User: Which surface of the target does this nanobody cover? The target is an Activator of Hsp90 ATPase homologue 1/2-like C-terminal domain-containing protein from Sphingobacterium.

Target: MKNQLEARIIVEASIEQVWEVWTKAAYIKIWNVPFPGWHCPTVVNEVKTSGVFDFRMEKKDGSEGFNYKGKYTLVVPFERIEILQDDHRRSVILFKKKGDSVEVIEQFEQEEHTELTLQKDFCQAVLNKFKACVENNLK

Starting binder: DVQLQESGGGLVQAGGSLRLSCAASGSISNMNSVGWWRQAPGKEREFVARIGGFRLRSLADSVKGRFTISIDSAENTLALQMNRLKPEDTAVYYCFALSGGEYWGQGTQVTVSS

This is the structural model for those sequences.
């Protein structure tokens, strides 16, 4: 990947729990919306090589929205996901067992003309919500 | 397919202001990304400003503090407010949209005289 950025998190859960929350539509709607006032009303997520994804993001008042869309160029269950977005940017998500925890690493091509720290902070904020979602679901 | 049409270009003296507008055939408020690029004679097309997902704004360093990008949902237009214009801002300005594909407008000329 060209101009790669990276964010990572340690999730105190099993690989099966982490994978479920990462891939299931009901959970994606919870963790993959980092801004107040926005929600994700629909998720299409075919988690397989050549599968497609389409996450609809909208303001809660319905005035604005967009679709986060792309395809999975590789899916290795519990290990690796590779993505090609509709704007041609690529990303890789790695899932690494660390004893009783899982390290989730997202590596992604930067969006040109957006500050690098903003992009990394955004991705890290999403991973932080993901971690909270997994760990709260264990209670 | 998205049709984009720029307007509001013209001749202005240095230090002046100009407002560009871009009309679209589809809903601008629901596109992945909308923005402005420019191309001066003999130069490559360069980024000016963008509104991306979640309405996050990005501006080129050369125009920060002088240019403002906005969407008018009622008129379904993308605007570029250009203040404190410099001769270096002279270019053809293009509207750009990412919405299932990449779409460009025809361009509008902005000329800043010294």
């Amino acid at each position: 990947m060209k101009n790669q950025l990276e964010a990572r998190i340690i999730v105190e859960a099993s690989i099966e729990q982490v994978w479920e929350v990462w891939t299931k539509a009901a959970y994606i709607k919870i963790w993959n919306v980092p801004f107040p006032g926005w929600h994700c009303p629909t998720v299409v997520n075919e988690v397989k090589t050549s599968g497609v994804f389409d996450f609809r993001m909208e303001k809660k008042d319905g005035s604005e929205g967009f679709n986060y869309k792309g395809k999975y160029t590789l899916v290795v269950p519990f290990e690796r996901i590779e993505i090609l977005q509709d704007d041609h940017r690529r990303s890789v998500i790695l899932f690494k067992k660390k004893g009783d925890s899982v390290e989730v690493i997202e590596q992604f091509e930067q969006e040109e003309h957006t500050e690098l720290t903003l992009q990394k902070d955004f991705c890290q904020a999403v991973l932080n919500k993901f971690k909270a979602c997994v760990e709260n679901n264990l209670k | 397919d998205v049709q984009l049409q720029e307007s509001g270009g013209g001749l202005v003296q240095a230090g002046g202001s100009l407002r560009l507008s871009c009309a679209a055939s589809g809903s601008i408020s629901n596109m992945n990304s909308v923005g402005w690029w420019r191309q001066a004679p003999g130069k490559e097309r360069e980024f000016v400003a963008r509104i991306g997902g979640f309405r996050l704004r990005s501006l080129a360093d050369s125009v920060k503090g002088r240019f403002t990008i906005s969407i008018d949902s009622a008129e379904n237009t993308l605007a570029l407010q250009m203040n404190r214009l410099k001769p270096e801002d002279t270019a053809v300005y293009y509207c750009f949209a990412l919405s299932g594909g990449e779409y460009w407008g025809q361009g509008t000329q902005v000329t800043v005289s010294s």

Model: It covers strands and loops bearing charged residues such as Arg56, Glu64 and Glu111, beside an aromatic patch that includes Phe35, Phe66 and Phe122. All structures and binding outcomes here are computed estimates, not measurements. Numbering runs sequentially along each chain, without an antibody scheme. Swaps are always in the binder, and the residues they contact are the target's. Each trial is compared with the baseline, the best design so far.

User: The first trial swaps glycine 52 to serine and glycine 53 to threonine in CDR2. Gly52 has no steady contact, and Gly53 grazes Phe66. How is the favourability of binding affected?

Model: It is predicted to be about the same, so the baseline stays. Ser52 brushes Glu111 and Thr114, and Thr53 hydrogen-bonds to Asp87 and Glu111. The binder shifts and CDR1 loses its bonds to the target's Gly65, which may cancel the gain.

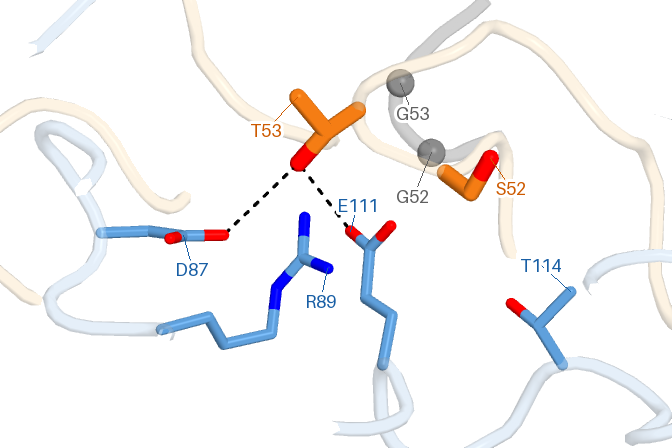
Glycine 52 to serine and glycine 53 to threonine near Asp87, Glu111 and Thr114, with the old binder laid onto the new pose, old side chains gray, new ones orange and target residues blue. In every panel, a dashed line is a polar contact in that particular model; the text follows the consensus of the predictions, so the two can differ.

User: Now pair glycine 53 to threonine with arginine 50 to lysine. Arg50, in CDR2, salt-bridges Glu111 and hydrogen-bonds to Thr114 and the Glu112 backbone. Tighter or looser?

Model: Tighter, by prediction, and this becomes the baseline. In a shifted pose, Lys50 keeps the Glu111 and Glu112 links and rests against His113, while Thr53 bonds to Asp87, Arg89 and Glu111. Lysine's slimmer tip may fit better beside the threonine, but neither swap is tested alone.

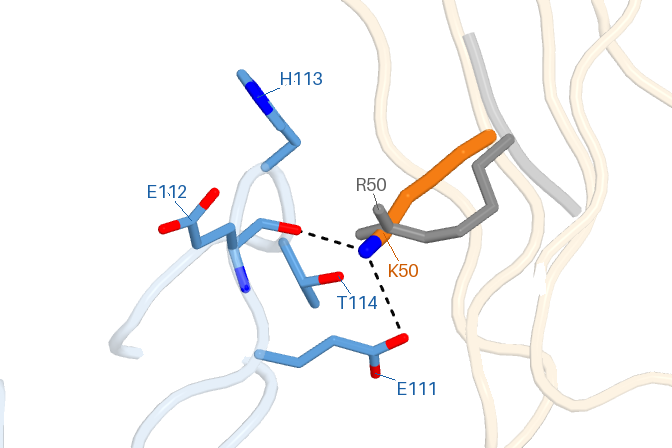
Arginine 50 to lysine, with Glu111, Glu112, His113 and Thr114.

User: In CDR2, Phe54 lies against Phe66, Tyr68 and Phe122, and Ser58 bonds to the His113 backbone. Any penalty from phenylalanine 54 to methionine with serine 58 to aspartate?

Model: Yes, a predicted penalty, so both are dropped. The complex cannot be placed reliably, leaving no contacts to interpret. Losing a ring among aromatics could hurt, as could adding an acid near the target's Glu115.

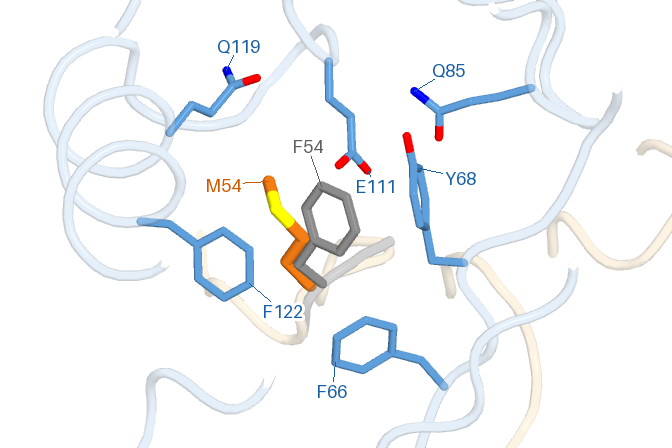
Phenylalanine 54 to methionine, with Phe66, Tyr68 and Phe122.

User: Leu98, in CDR3, just brushes Asp87. Would leucine 98 to asparagine tighten or loosen the grip?

Model: Neither, the prediction suggests, and the baseline stands. Asn98 finds no steady partner, and the leucine probably contributes little to begin with.

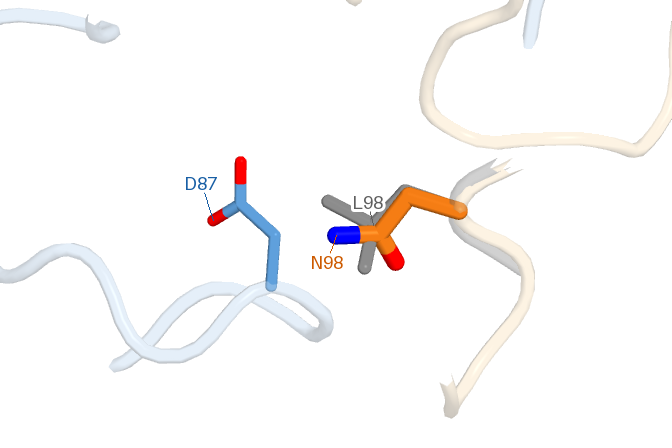
Leucine 98 to asparagine, beside Asp87.

User: Ser29, in CDR1, hydrogen-bonds to Arg56. Explain what serine 29 to aspartate does.

Model: It greatly enhances predicted binding and becomes the baseline. Asp29 salt-bridges Arg56, sits against Gly65 and pairs backbone to backbone with Asn67. A short acid probably satisfies the arginine while holding the loop against the target's strand.

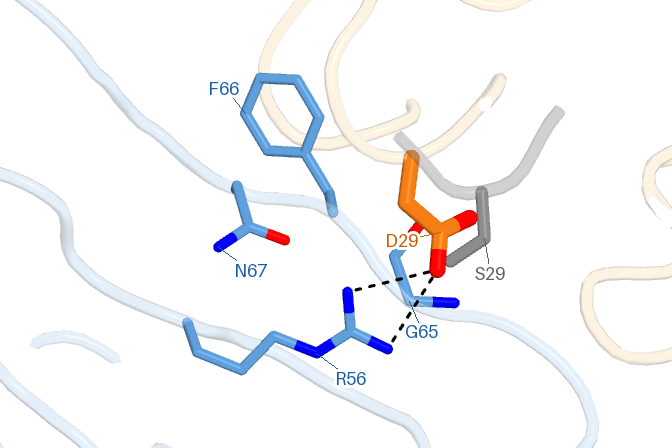
Serine 29 to aspartate, with Arg56, Gly65, Phe66 and Asn67.

User: Phe54 now nestles among Met57, Phe66, Tyr68 and Phe122. Is phenylalanine 54 to tryptophan worth it?

Model: Probably not: binding is predicted to fall sharply, so Phe54 stays. Trp54 reaches Val33, Pro34, Phe35 and Trp38 but leaves Tyr68, and the binder's Asp29 loses its pairing with Asn67. The larger ring seems to seat differently and disturb CDR1.

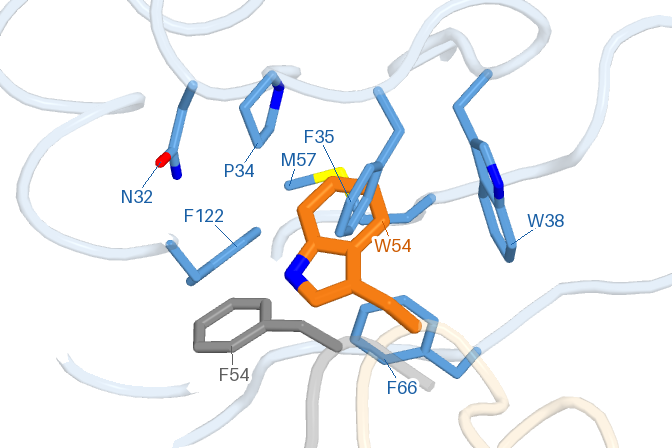
Phenylalanine 54 to tryptophan, with Phe35, Trp38, Met57, Phe66 and Phe122.

User: Thr53 touches Phe66 and hydrogen-bonds to Arg89 and Glu111. How does threonine 53 to phenylalanine affect the favourability of binding?

Model: It goes down in the prediction, and Thr53 stays. Phe53 leans on Arg89, Glu111 and Gln119, but only its backbone bond to Glu111 remains. These charged neighbours likely prefer a hydroxyl to a nonpolar ring.

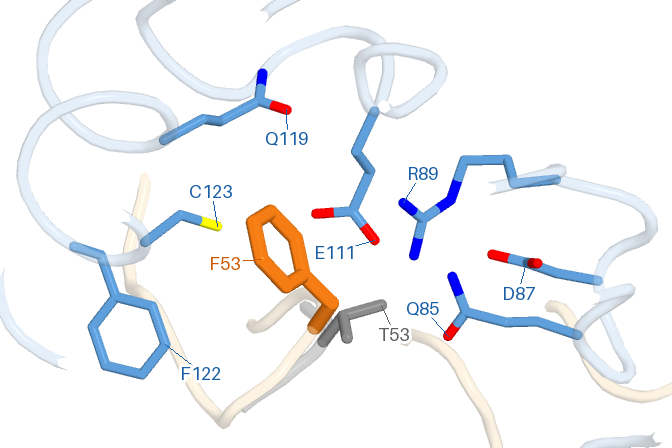
Threonine 53 to phenylalanine, with Arg89, Glu111 and Gln119.

User: Take aspartate 29 to glutamate, asparagine 32 to glutamine, arginine 55 to lysine and arginine 57 to phenylalanine. In CDR1, Asp29 holds Arg56 and Asn32 bonds to the Asp87 backbone. In CDR2, Arg55 lies on Trp38 and Phe66, and Arg57 salt-bridges Glu64. More or less tightly bound?

Model: Far less tightly, as modelled, so none is kept. The binder shifts and both salt bridges go. Glu29 only skims Ser63 to Gly65, Gln32 moves to Phe66, Lys55 rests on Glu64, and Phe57 has no steady partner. The longer CDR1 side chains may fit poorly, though no single swap can be blamed.

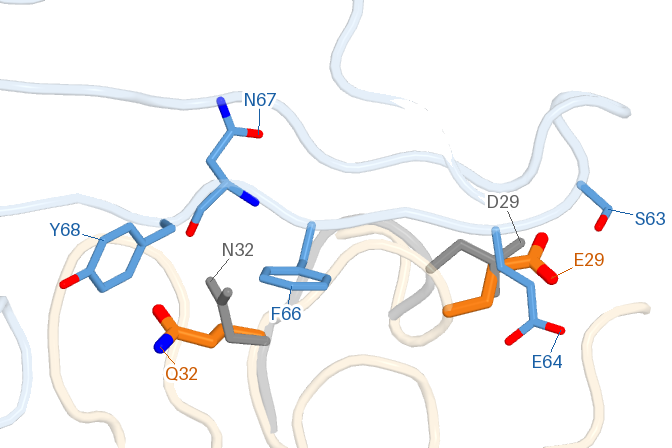
Aspartate 29 to glutamate and asparagine 32 to glutamine near Ser63, Glu64 and Phe66, with the old binder laid onto the new pose.

User: Any penalty from aspartate 29 to serine, lysine 50 to arginine, threonine 53 to proline and leucine 56 to isoleucine? The first three old residues hold Arg56, Glu111 and Arg89 respectively, and CDR2's Leu56 touches Phe35, Thr114, Leu118 and Phe122.

Model: Yes, a penalty is predicted, and the baseline holds. The pose moves. Arg50 still bridges to Glu111, but Ser29 bonds only to Gly65, Pro53 merely touches Phe66, and Ile56 keeps just Leu118. Undoing the aspartate probably accounts for some of the loss.

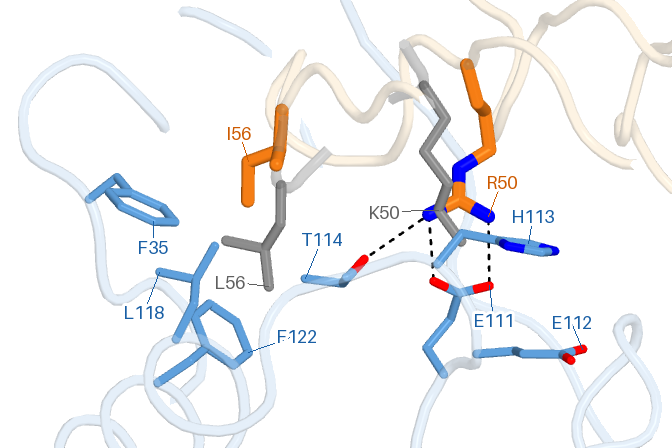
Lysine 50 to arginine and leucine 56 to isoleucine, with Phe35, Glu111, Thr114 and Leu118.

User: Lys50 engages the loop from Glu111 to Thr114. Would lysine 50 to threonine tighten or loosen the grip?

Model: It is expected to loosen it, so Lys50 stays. Thr50 touches only His113, apparently lacking the reach and charge to pair with Glu111.

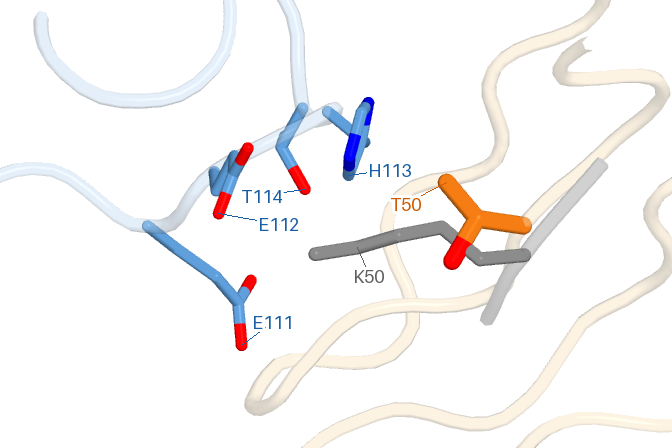
Lysine 50 to threonine, with Glu111, Glu112, His113 and Thr114.

User: Explain what aspartate 29 to isoleucine does, given Asp29's links to Arg56, Gly65 and Asn67.

Model: It severely impairs predicted binding and is discarded. Ile29 only grazes the area, and the binder's Asn32 loses Asp87. A branched hydrocarbon cannot form the salt bridge, which likely unsettles the whole loop.

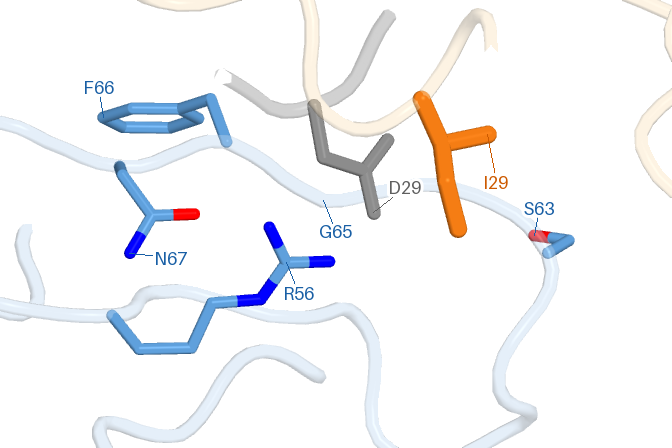
Aspartate 29 to isoleucine, with Arg56, Gly65 and Asn67.

User: Consider serine 33 to glycine, glycine 52 to serine, leucine 98 to arginine and glycine 100 to aspartate. Ser33 in CDR1 and Gly52 brush Glu111, Leu98 rests on Asp87, and the backbone of CDR3's Gly100 bonds to His88. Worth it?

Model: Probably, yes. A gain is predicted, and the set becomes the baseline. Arg98 rests on Asp87, while the others make only glancing contacts. Elsewhere, the binder's Asn30 gains Lys69, its Asn32 gains Gln85, and its Arg55 salt-bridges Glu64. Arginine may suit the acidic loop, but the benefit could be indirect and belongs to the set.

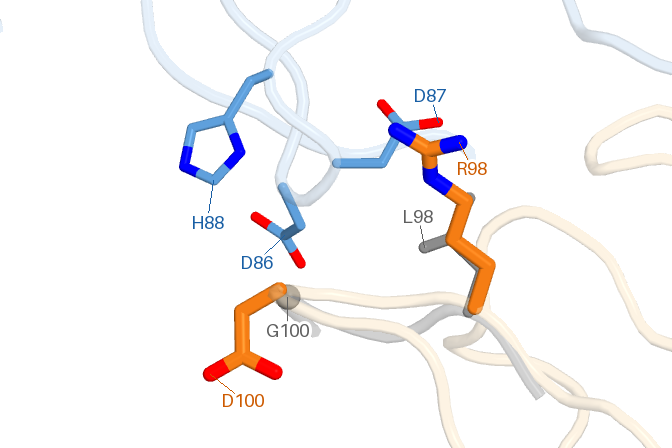
Leucine 98 to arginine and glycine 100 to aspartate, with Asp86, Asp87 and His88.

User: Ser52 skims Glu111 and Thr114, and CDR3's Ser99 skims Asp86 and Asp87. How do serine 52 to glycine and serine 99 to aspartate affect the favourability of binding?

Model: It is computed to go down, so both serines stay. The local contacts hardly change and explain little, though the binder's Arg55 loses its Glu64 bridge. Repulsion between Asp99 and the target's aspartates is plausible.

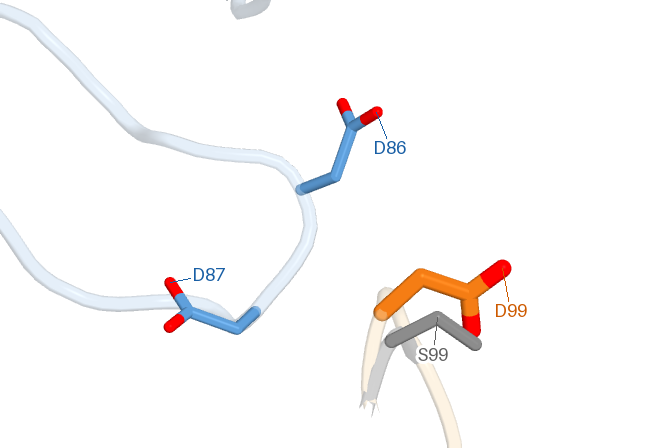
Serine 99 to aspartate, beside Asp86 and Asp87.

User: With Asp29 on Arg56 and Phe54 among Phe66, Tyr68 and Phe122, do aspartate 29 to glutamine and phenylalanine 54 to histidine make binding tighter or looser?

Model: Much looser, by prediction, and neither is kept. Gln29 hydrogen-bonds to Arg56 and Gly65 but forms no salt bridge, and His54 loses Tyr68. Both the missing charge and the more polar ring may contribute.

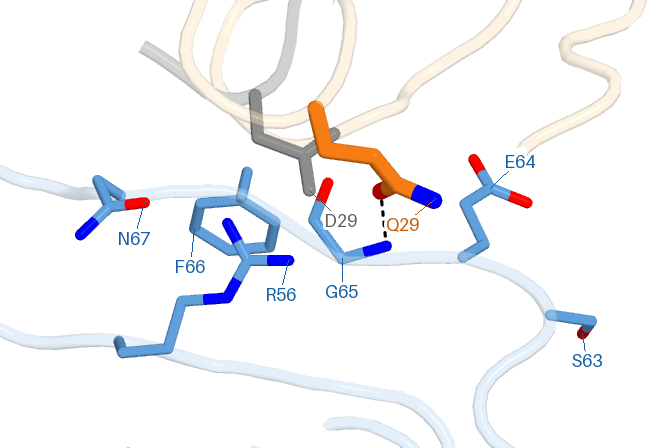
Aspartate 29 to glutamine, with Arg56, Glu64, Gly65 and Asn67.

User: Any penalty from asparagine 32 to aspartate, serine 52 to threonine, arginine 57 to lysine and serine 99 to aspartate? Asn32 bonds to Gln85 and Asp87, Arg57 bridges to Glu64, and the serines graze Glu111 and Asp87 respectively.

Model: Yes, a large predicted one, so the baseline remains. No trustworthy arrangement emerges. Extra acids facing the target's Asp86 and Asp87 are a possible cause.

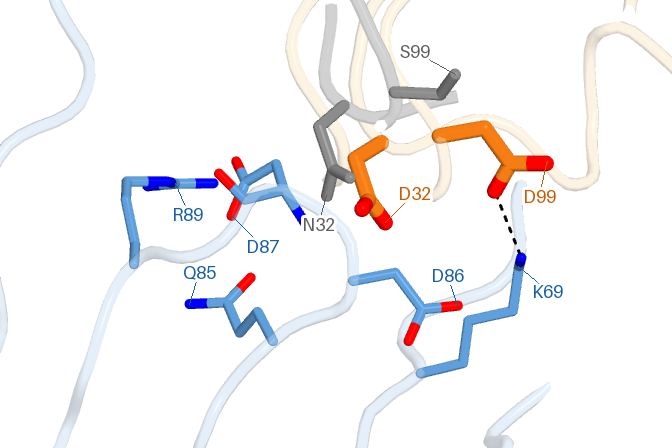
Asparagine 32 to aspartate and serine 99 to aspartate, with Gln85, Asp86 and Asp87.

User: Would aspartate 29 to serine, asparagine 30 to aspartate, phenylalanine 54 to tyrosine and arginine 57 to lysine tighten or loosen the grip? The old residues contact Arg56, Lys69, the aromatic patch and Glu64 respectively.

Model: They are predicted to loosen it greatly, and all are dropped. Asp30 salt-bridges Lys69, and Tyr54 adds a bond to Gln85. But Ser29 only hydrogen-bonds to Arg56, and the binder's Arg55 and Lys57 are left without bridges to Glu64. Those losses seem to outweigh the additions.

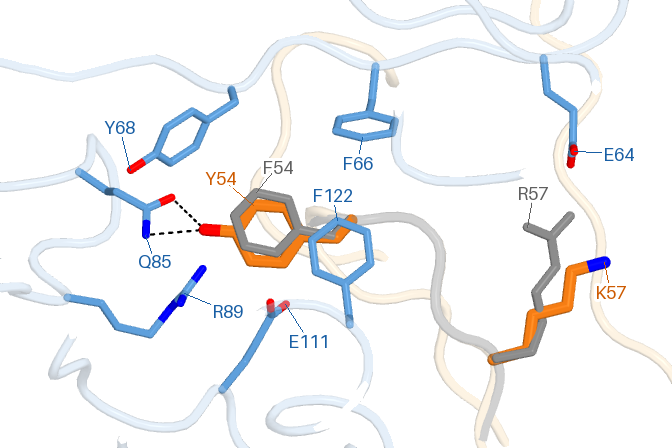
Phenylalanine 54 to tyrosine and arginine 57 to lysine, with Glu64, Phe66, Tyr68 and Gln85.

User: Ser58 lightly touches His113, Thr114 and Glu115. Explain what serine 58 to tyrosine does.

Model: It impairs predicted binding, so Ser58 stays. Tyr58 presses against those same residues, and the binder's Arg98 gains a bridge to Asp87, but its Arg55 loses its bonds to Glu64 and Gly65. The bulk may nudge CDR2 out of place.

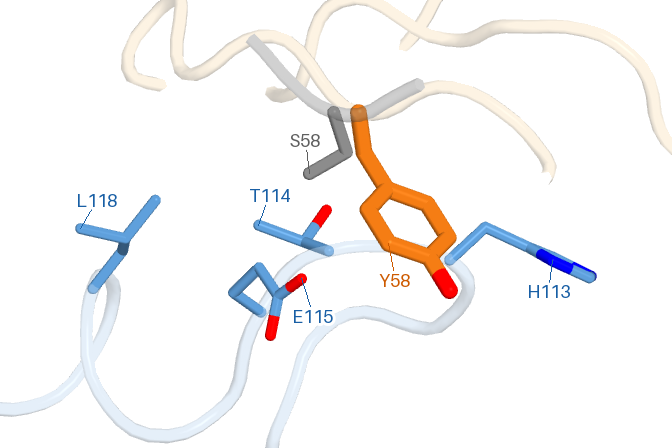
Serine 58 to tyrosine, with His113, Thr114 and Glu115.

User: Which design is best overall, and what does this target want?

Model: The best carries Asp29, Gly33, Lys50, Ser52, Thr53, Arg98 and Asp100. It is predicted to bind far better than the start, with a confidently modelled interface.

Final binder: DVQLQESGGGLVQAGGSLRLSCAASGSIDNMNGVGWWRQAPGKEREFVAKISTFRLRSLADSVKGRFTISIDSAENTLALQMNRLKPEDTAVYYCFARSDGEYWGQGTQVTVSS

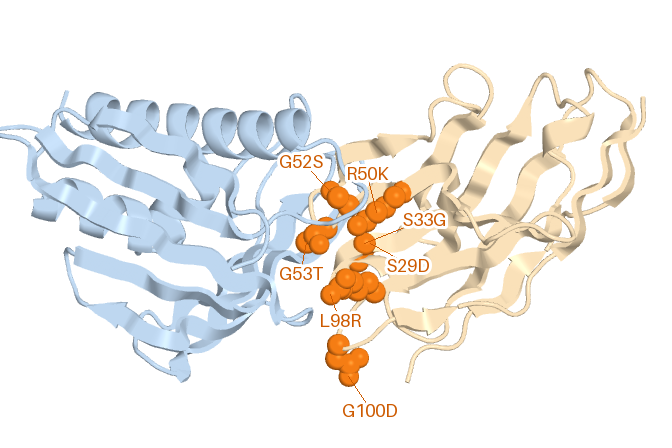
The whole final complex, with the target pale blue, the binder pale orange and the side chains that differ from the start as orange spheres.

The predictions most clearly favor a short acid at binder position 29, facing the target's Arg56. In CDR2 they favor a long positive side chain at 50 for Glu111, a small hydroxyl at 53 for Arg89 and Glu111, and phenylalanine at 54 among Phe66, Tyr68 and Phe122. With less certainty, since these change only in groups, they favor the binder's Asn32 by Gln85 and Asp87, its Leu56 by Phe35 and Leu118, and its Arg55 and Arg57 by Glu64.

They disfavor removing the charge at 29 or 50, adding bulky rings at 53 or 58, enlarging the ring at 54 to tryptophan, and possibly placing acids at 32 or 99. Touching more of the target does not seem to pay when it costs well-placed salt bridges and hydrogen bonds.